# Mutational analysis of a nanobody designed against PemK

Target, the growth inhibitor PemK from Thioalkalivibrio: MRRGDIVTVAAPGAYGKPRPAVVIQGDSLNQADPSSTIVALMTSAPVDAPLLRLTVPANEETGLRTTSQVQVNRILTLPVAKVGQTIGRLNDRQMVELNRLLAVVIGLT

Starting nanobody (VHH): DVQLVESGGGLVQPGGSLRLSCAASESIANSWFMAWYRQGPGEQRELVAVIFANGNINYADSVKGRFTISRDNAKNMVYLLMSNLRPEDTAVYYCNRDDEPPWGQGTQVTVSS

Predicted complex (target, then binder):
């Protein structure tokens, strides 16, 4: 899997349900430490009021079945055993926007 | 819409075993995942087990080591083998595809002495 892939994941904790997530870990680390990765969770619930959201359309490239949002502040490290398959990926424009939102969320502005 | 029909529930004593089956009306080969959920009396529906399309499997902590999920894509079937059953496993069990409607009717599992 590579940065920008949309994957299915088993969210941590007893209350988690399987959902899409976007891989945000750098590809050098995805190669060097394939046992885990870092993701940002996605949601299809439009009424959430997060600080920052990236809207991602449902289409063949994303693999999503409904328009969803990346919850840029919900970042998790997951073992690969909790990651399902890649269902799609973000395009270059979406990656630029994601990177800008991540910089804000983690204070790199 | 895919229809999902759960079966194999029943009344069983503590320590017993059951095998639940889920028949899908359409191919499940292209699903993101198949999962079993359960809902006890007055409780919210909770995830029990998930099998992803890549074969990765995850269980709720309460059932690890006792339950086994499997799928047969050629037959459009998903299974939950339950062993060492406990009274707290009493619930209606639901099979589901990709955490999306429609939901089946479920199959009742009752663990009582």
């Amino acid at each position: 899997m590579r940065r920008g892939d949309i994957v299915t994941v088993a969210a941590p904790g007893a209350y988690g349900k399987p959902r899409p997530a976007v891989v945000i870990q750098g590809d050098s680390l995805n190669q060097a430490d394939p046992s885990s990765t870092i993701v940002a969770l996605m949601t299809s619930a439009p009424v959430d009021a997060p600080l920052l959201r990236l809207t991602v359309p449902a289409n063949e490239e994303t693999g999503l079945r409904t328009t969803s949002q990346v919850q840029v502040n919900r970042i998790l490290t997951l073992p690969v055993a909790k990651v399902g398959q890649t269902i799609g990926r973000l395009n270059d424009r979406q990656m630029v926007e994601l990177n800008r939102l991540l910089a804000v969320v983690i204070g790199l502005t | 819409d895919v229809q999902l029909v759960e079966s194999g529930g029943g009344l069983v004593q503590p320590g017993g075993s059951l095998r639940l089956s889920c028949a899908a009306s359409e191919s499940i080969a292209n699903s993101w995942f198949m999962a079993w959920y359960r809902q006890g009396p007055g409780e919210q529906r909770e995830l029990v087990a998930v099998i992803f399309a890549n074969g990765n499997i995850n269980y709720a902590d309460s059932v690890k080591g006792r339950f086994t999920i499997s799928r047969d894509n050629a037959k459009n079937m998903v299974y939950l083998l339950m062993s060492n059953l406990r009274p707290e496993d009493t619930a209606v069990y639901y099979c589901n595809r990709d955490d999306e409607p429609p939901w089946g009717q479920g199959t009742q599992v009752t663990v009582s002495s």

The site spans target strand residues T8, V9, P20 and I87, together with loop residues from A10 to P18, G63 to R65 and V80 to Q85. Numbering is sequential along each chain and follows no antibody scheme.

In the starting binder, W32 and F33 of CDR1, framework L47, and V50 and F52 of CDR2 supply nonpolar packing. The CDR2 asparagines N54, N56 and N58 hydrogen-bond to the target backbone between V80 and G84. In CDR3, D99 forms a salt bridge with target K17, while D98 and E100 pair with target R65.

All structures here are computational predictions, and every outcome is calculated from the modelled interface rather than measured. Each round is compared with the parent, the best design up to that point.

## Round 1: N58->M

N58->M is computed to be strongly unfavorable. Binder N58 lies against target A10 and K82, hydrogen-bonding to K82 and the A81 backbone. Methionine is longer and lacks the amide that makes these bonds, but the variant cannot be placed reliably on the target, so the cause is uncertain.

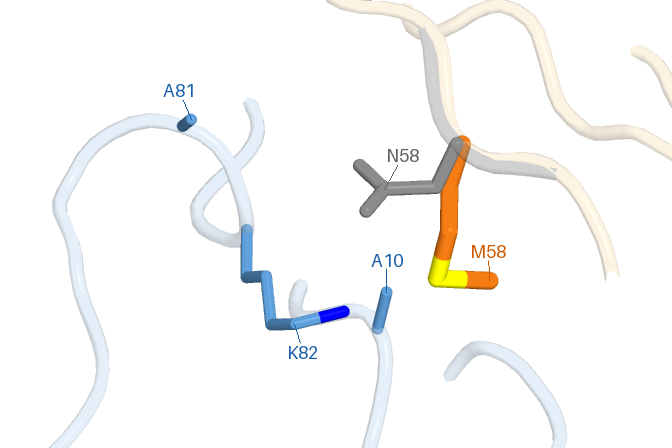
N58->M overlaid on the parent's pose, with the old side chain in gray, the new one in orange, and target A10, A81 and K82 in blue. Dashes in these pictures mark polar contacts in a single prediction; the description keeps to bonds found in a majority of the models.

## Round 2: F33->Y/F52->V/N56->D

F33->Y/F52->V/N56->D underperforms in silico by a wide margin. In the parent, F33 rests on target P18, F52 covers target T8, V9, A10, P18 and G84, and N56 bonds to the backbone of target V80 and V83. The mutations add a hydroxyl, remove a ring and replace a hydrogen-bond donor with a charge. No dependable complex is predicted, and their effects cannot be separated.

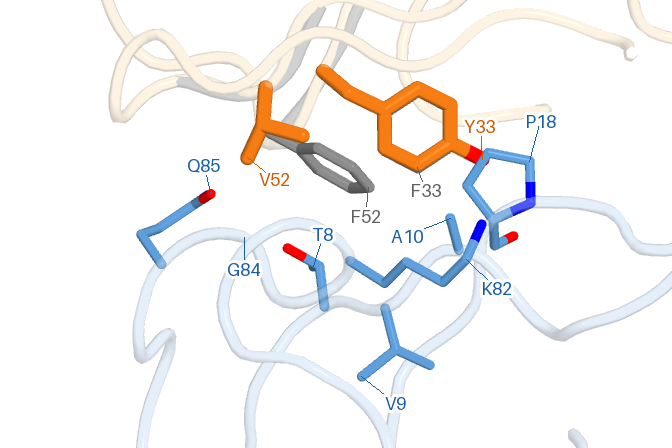
F52->V and F33->Y superimposed on the parent's pose near target T8, V9, A10, P18 and G84.

## Round 3: N54->V

With N54->V, the modelled interaction gets much weaker. Binder N54 sits against target G84 and hydrogen-bonds to the backbone of V83 and G84. The variant's binding mode is unresolved, but a valine side chain cannot make these bonds and probably suits this polar edge poorly.

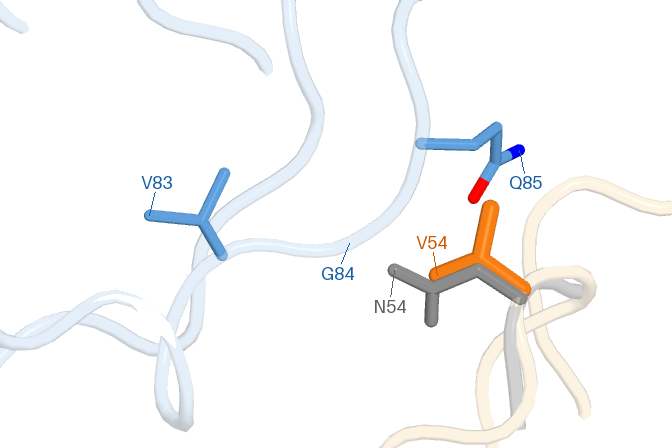
N54->V laid onto the parent's pose beside target V83, G84 and Q85.

## Round 4: E100->A

E100->A is computed to be favorable and is carried forward. Binder E100 forms a salt bridge with target R65, whereas alanine makes no persistent target contact. The contacts do not explain the gain. One possibility is that, with binder D98 already paired to this arginine, another carboxylate does not repay the cost of shedding water.

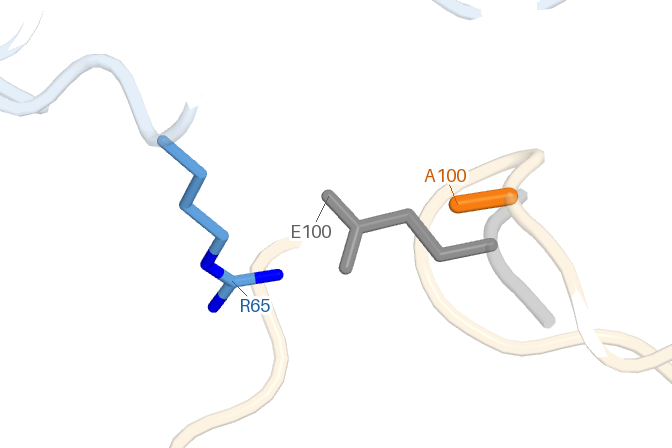
E100->A beside target R65.

## Round 5: F33->Q

The modelled interaction gets far weaker with F33->Q. The parent's phenylalanine lies on target P18, a common pairing of aromatic and proline rings. Flexible, polar glutamine presumably replaces that flat face poorly, although the variant yields no reliable structure to inspect.

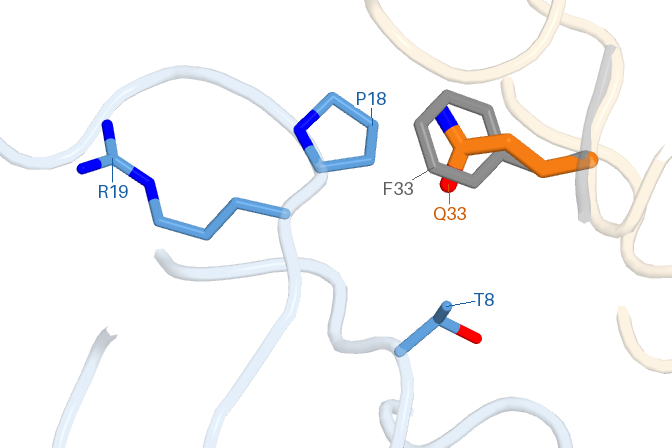
F33->Q overlaid on the parent's pose near target T8, P18 and R19.

## Round 6: S31->N/W32->L/F52->V

S31->N/W32->L/F52->V is computed to be highly unfavorable. Binder S31 only grazes target R65 and Q85, but W32 spreads across target T8, P20, L64, R65 and I87, and F52 covers the neighboring patch. The prediction settles on no clear placement. Shrinking both aromatics plausibly removes too much packing, though no mutation is isolated here.

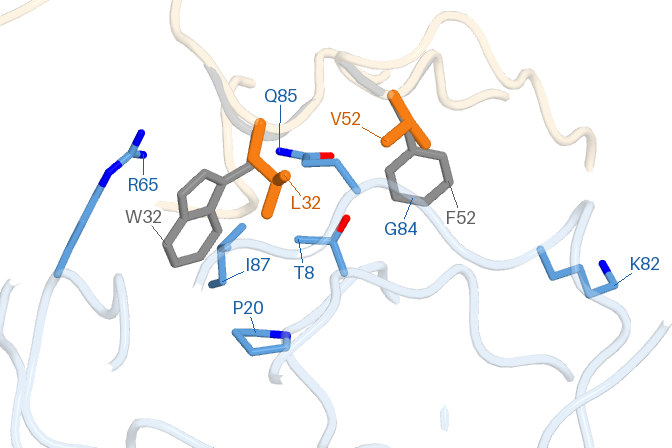
W32->L and F52->V laid onto the parent's pose among target T8, P20, R65, G84 and I87.

## Round 7: A53->S/N58->F/D99->G

In silico, A53->S/N58->F/D99->G greatly underperforms the parent. Serine turns a marginal contact with target Q85 into a hydrogen bond. Phenylalanine keeps the packing against target A10 and K82 but gives up the asparagine's hydrogen bonds, and glycine loses the salt bridge and most of the contact with target K17. Together, the losses appear to outweigh the new bond.

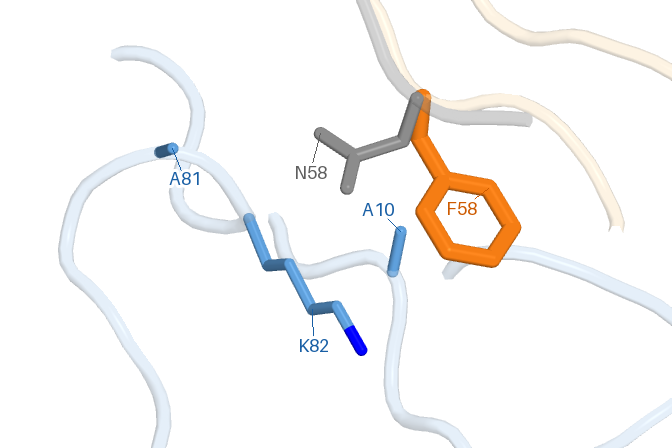
N58->F with target A10, A81 and K82.

## Round 8: F52->W/N56->M/D99->Y

F52->W/N56->M/D99->Y makes the modelled interaction much weaker. The mutations enlarge the ring facing target T8, V9, A10 and G84, remove the amide bonded to the target V83 backbone, and eliminate the charge paired with target K17. Crowding or lost polar contacts could be responsible, but the predicted arrangement is too uncertain to tell.

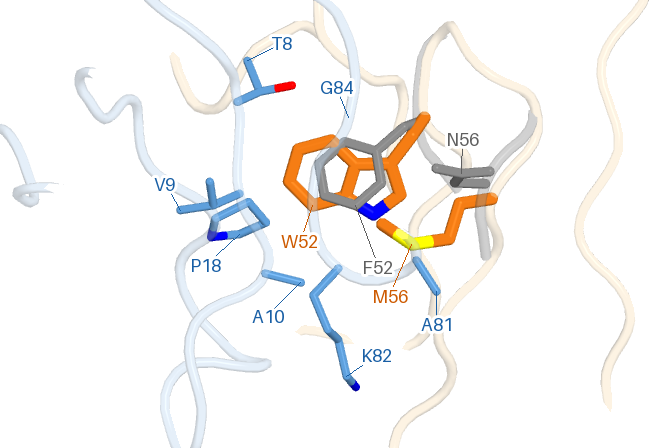
F52->W and N56->M near target T8, V9, A10, A81 and G84.

## Round 9: D99->N

D99->N outperforms the parent in silico and joins E100->A in the new parent. Binder residue 99 still lies against target K17, but trades the salt bridge for a hydrogen bond to the backbone of target P18. Asparagine is similar in size to aspartate and can also donate a hydrogen bond, which may be worth more here than a charge pair with a flexible lysine.

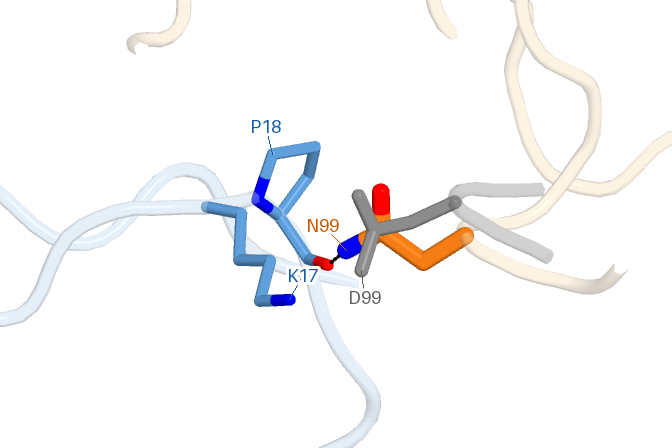
D99->N with target K17 and P18.

## Round 10: W32->R/N58->Y/A100->L

W32->R/N58->Y/A100->L is computed to be strongly unfavorable. Binder R32 retains packing with target R65 and I87 and bonds to the G63 backbone. However, it loses target T8, P20 and L64 and the backbone bond to Q85, and it brings a positive charge close to R65.

Binder Y58 contacts target A10 and K82 without the former hydrogen bonds, while L100 and D98 now lean on target R65. Bonds from binder N30 to target R65 and from binder N54 to target G84 disappear, and binder R97 is no longer near R65. This round alone cannot apportion the loss.

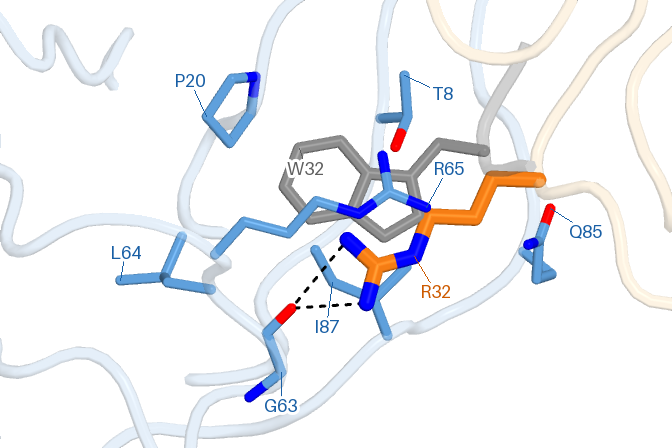
W32->R among target T8, P20, G63, L64, R65 and I87.

## Round 11: W32->R

On its own, W32->R underperforms in silico, though less severely than the preceding combination. Arginine again bonds to the target G63 backbone and sits near the like charge of R65, but of the tryptophan's packing partners it keeps only target I87. The backbone bond to target Q85 goes, as do the same binder N30 and N54 bonds and the packing of N99 against target K17. This largely nonpolar patch seems to prefer a broad, neutral ring.

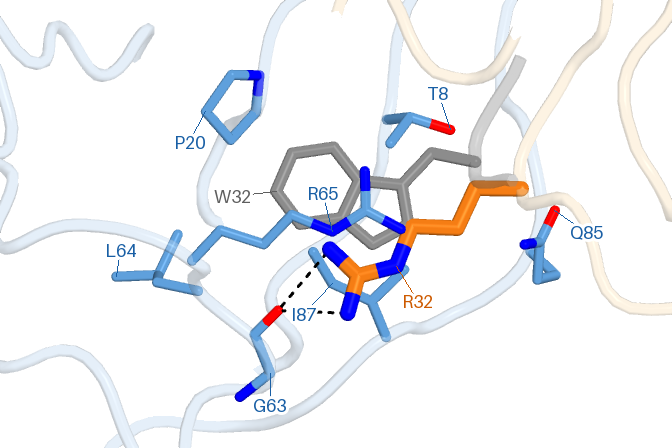
W32->R with target P20, G63, R65, Q85 and I87.

## Round 12: F33->Y

The modelled interaction gets much weaker with F33->Y. Tyrosine stays on target P18 and adds a hydrogen bond to its backbone, but loses the contact that this parent's F33 makes with target T8. Neighboring binder W32 also loses its backbone bond to target Q85. Taken with the glutamine result, this suggests that a polar group at position 33 disturbs the fit of CDR1.

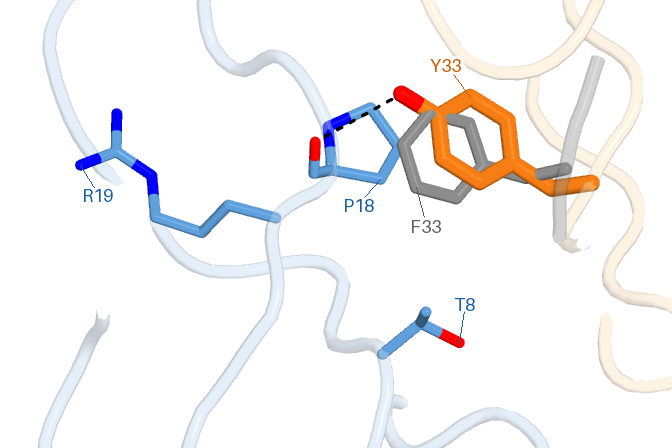
F33->Y beside target T8, P18 and R19.

## Round 13: W32->R/N58->F/N99->G

W32->R/N58->F/N99->G underperforms heavily in silico. Binder R32 again exchanges broad packing for a bond to target G63 and a position near positively charged R65. F58 lacks the hydrogen bonds to target A81 and K82, and G99 loses the bond to target P18 while scarcely reaching K17. Binder N30 also loses its bond to target R65. New packing of binder L47 on target G16 and binder D98 on target R65 evidently does not compensate.

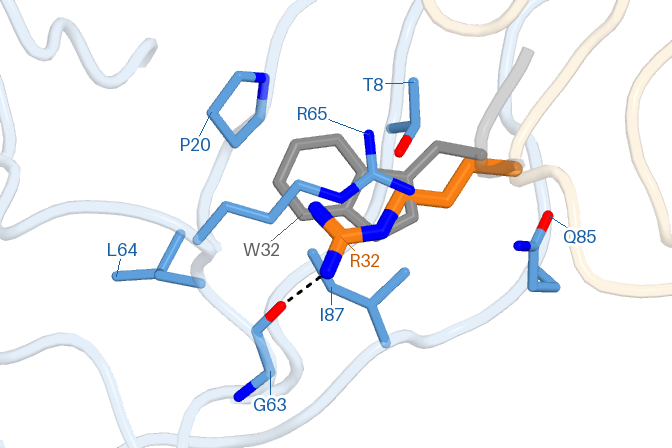
W32->R near target T8, P20, G63, R65 and I87.

## Round 14: A53->G/N58->Y/A100->L

With A53->G/N58->Y/A100->L, the modelled interaction gets stronger, and this variant becomes the parent. Where alanine only brushes target Q85, G53 hydrogen-bonds to it through its backbone. Y58 keeps just the packing against target A10, and L100 gains contact with target R65. Elsewhere, binder L47 meets target G16 and binder D98 packs against target R65, while binder N30 loses its bond to that arginine.

Removing the methyl group may let the CDR2 backbone approach the target more closely. No mutation is tested alone, however, and N58->Y/A100->L deepens the loss when combined with W32->R, so the gain belongs to the set.

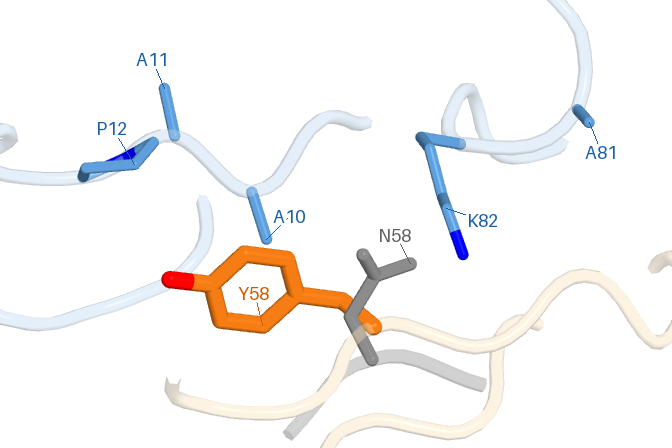
N58->Y with target A10, A11, P12, A81 and K82.

## Round 15: Y58->L

Y58->L is computed to be highly unfavorable. Leucine maintains contact with target A10 and adds K82, while binder L47 loses target G16. These small shifts do not readily explain so large a drop. As with methionine earlier, a nonpolar side chain alone seems insufficient at this position.

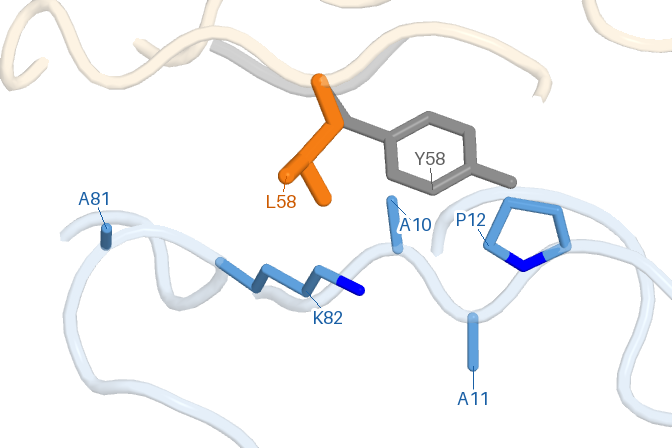
Y58->L beside target A10, A11, P12, A81 and K82.

## Round 16: F52->Y

F52->Y greatly underperforms the parent in silico. Binder F52 fits against target T8, V9, A10 and G84, and adding a hydroxyl leaves no trustworthy model of the complex. The site may lack either room or a hydrogen-bond partner for that group.

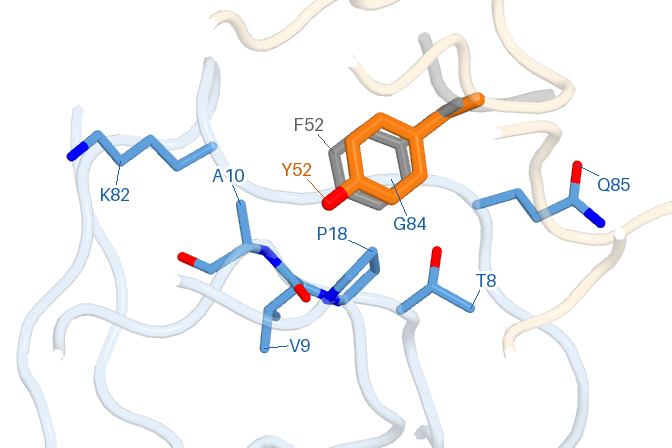
F52->Y among target T8, V9, A10, P18 and G84.

## Round 17: F52->V

F52->V makes the modelled interaction far weaker. Previously tried only in combinations, it is enough by itself to leave the binder without a reliable placement. Valine is probably too short to span target T8, V9, A10 and G84. Alongside the tyrosine result, this points to a close match between the site and phenylalanine.

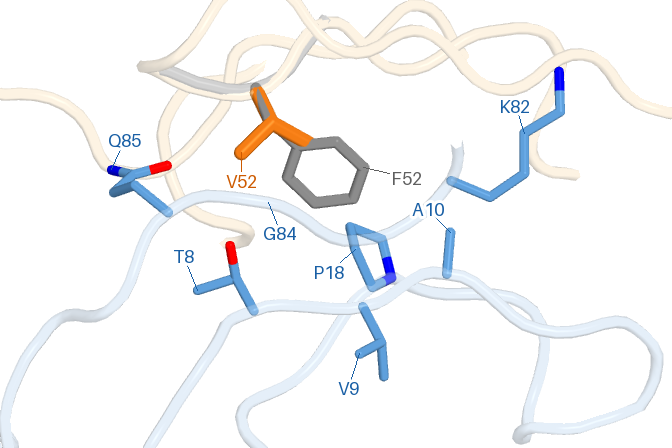
F52->V superimposed on the parent's pose near target T8, V9, A10 and G84.

## Round 18: G53->V

G53->V is computed to be strongly unfavorable. Valine rests against target Q85, but the backbone hydrogen bonds from binder positions 53 and 32 to that residue are lost. Binder N30 regains its bond to target R65. A branched side chain likely obstructs the close backbone approach that glycine allows.

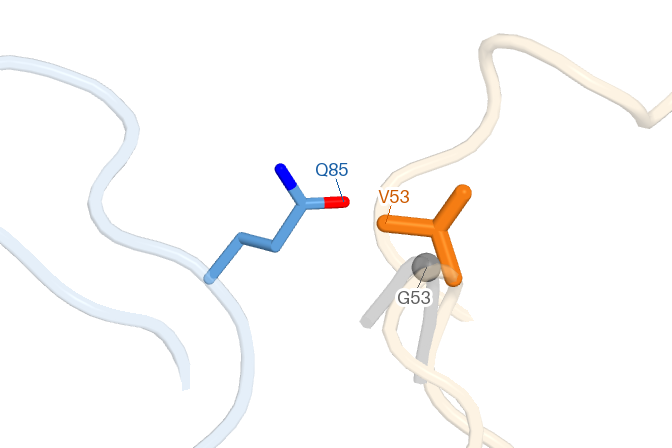
G53->V beside target Q85.

## Final design: A53->G/N58->Y/D99->N/E100->L

The best design is the round 14 variant, which builds on rounds 4 and 9. It far outperforms the starting nanobody in silico, and its interface is predicted with confidence.

Final sequence: DVQLVESGGGLVQPGGSLRLSCAASESIANSWFMAWYRQGPGEQRELVAVIFGNGNIYYADSVKGRFTISRDNAKNMVYLLMSNLRPEDTAVYYCNRDNLPPWGQGTQVTVSS

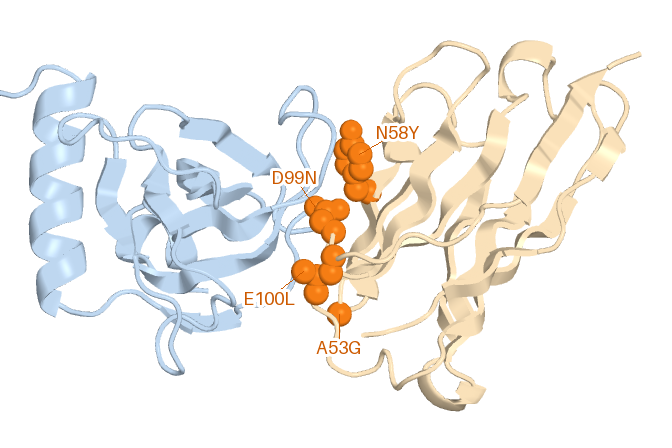
The whole final complex, with the target in pale blue, the binder in pale orange, and side chains that differ from the start as orange spheres.

## What the predictions favor in a PemK binder

The predictions favor an aromatic core: binder W32 on the patch around target P20, L64 and I87, F33 on target P18, and F52 across target T8 to A10 and G84. Arginine at 32, glutamine at 33 and valine at 52 are best avoided, as is even an added hydroxyl on either phenylalanine.

Along the target loop from V80 to Q85, the models favor hydrogen bonding by binder N54 and N56, although position 56 is changed only in combinations. Position 53 prefers glycine to branched valine. Position 58 accommodates asparagine or, with the accompanying mutations, tyrosine, whereas methionine and leucine fare poorly.

In CDR3, the basic target residues K17 and R65 do not call for an acid at every facing position. The best predicted interface keeps the binder D98 salt bridge, uses a neutral amide at 99 to reach the target P18 backbone, and places an uncharged side chain at 100.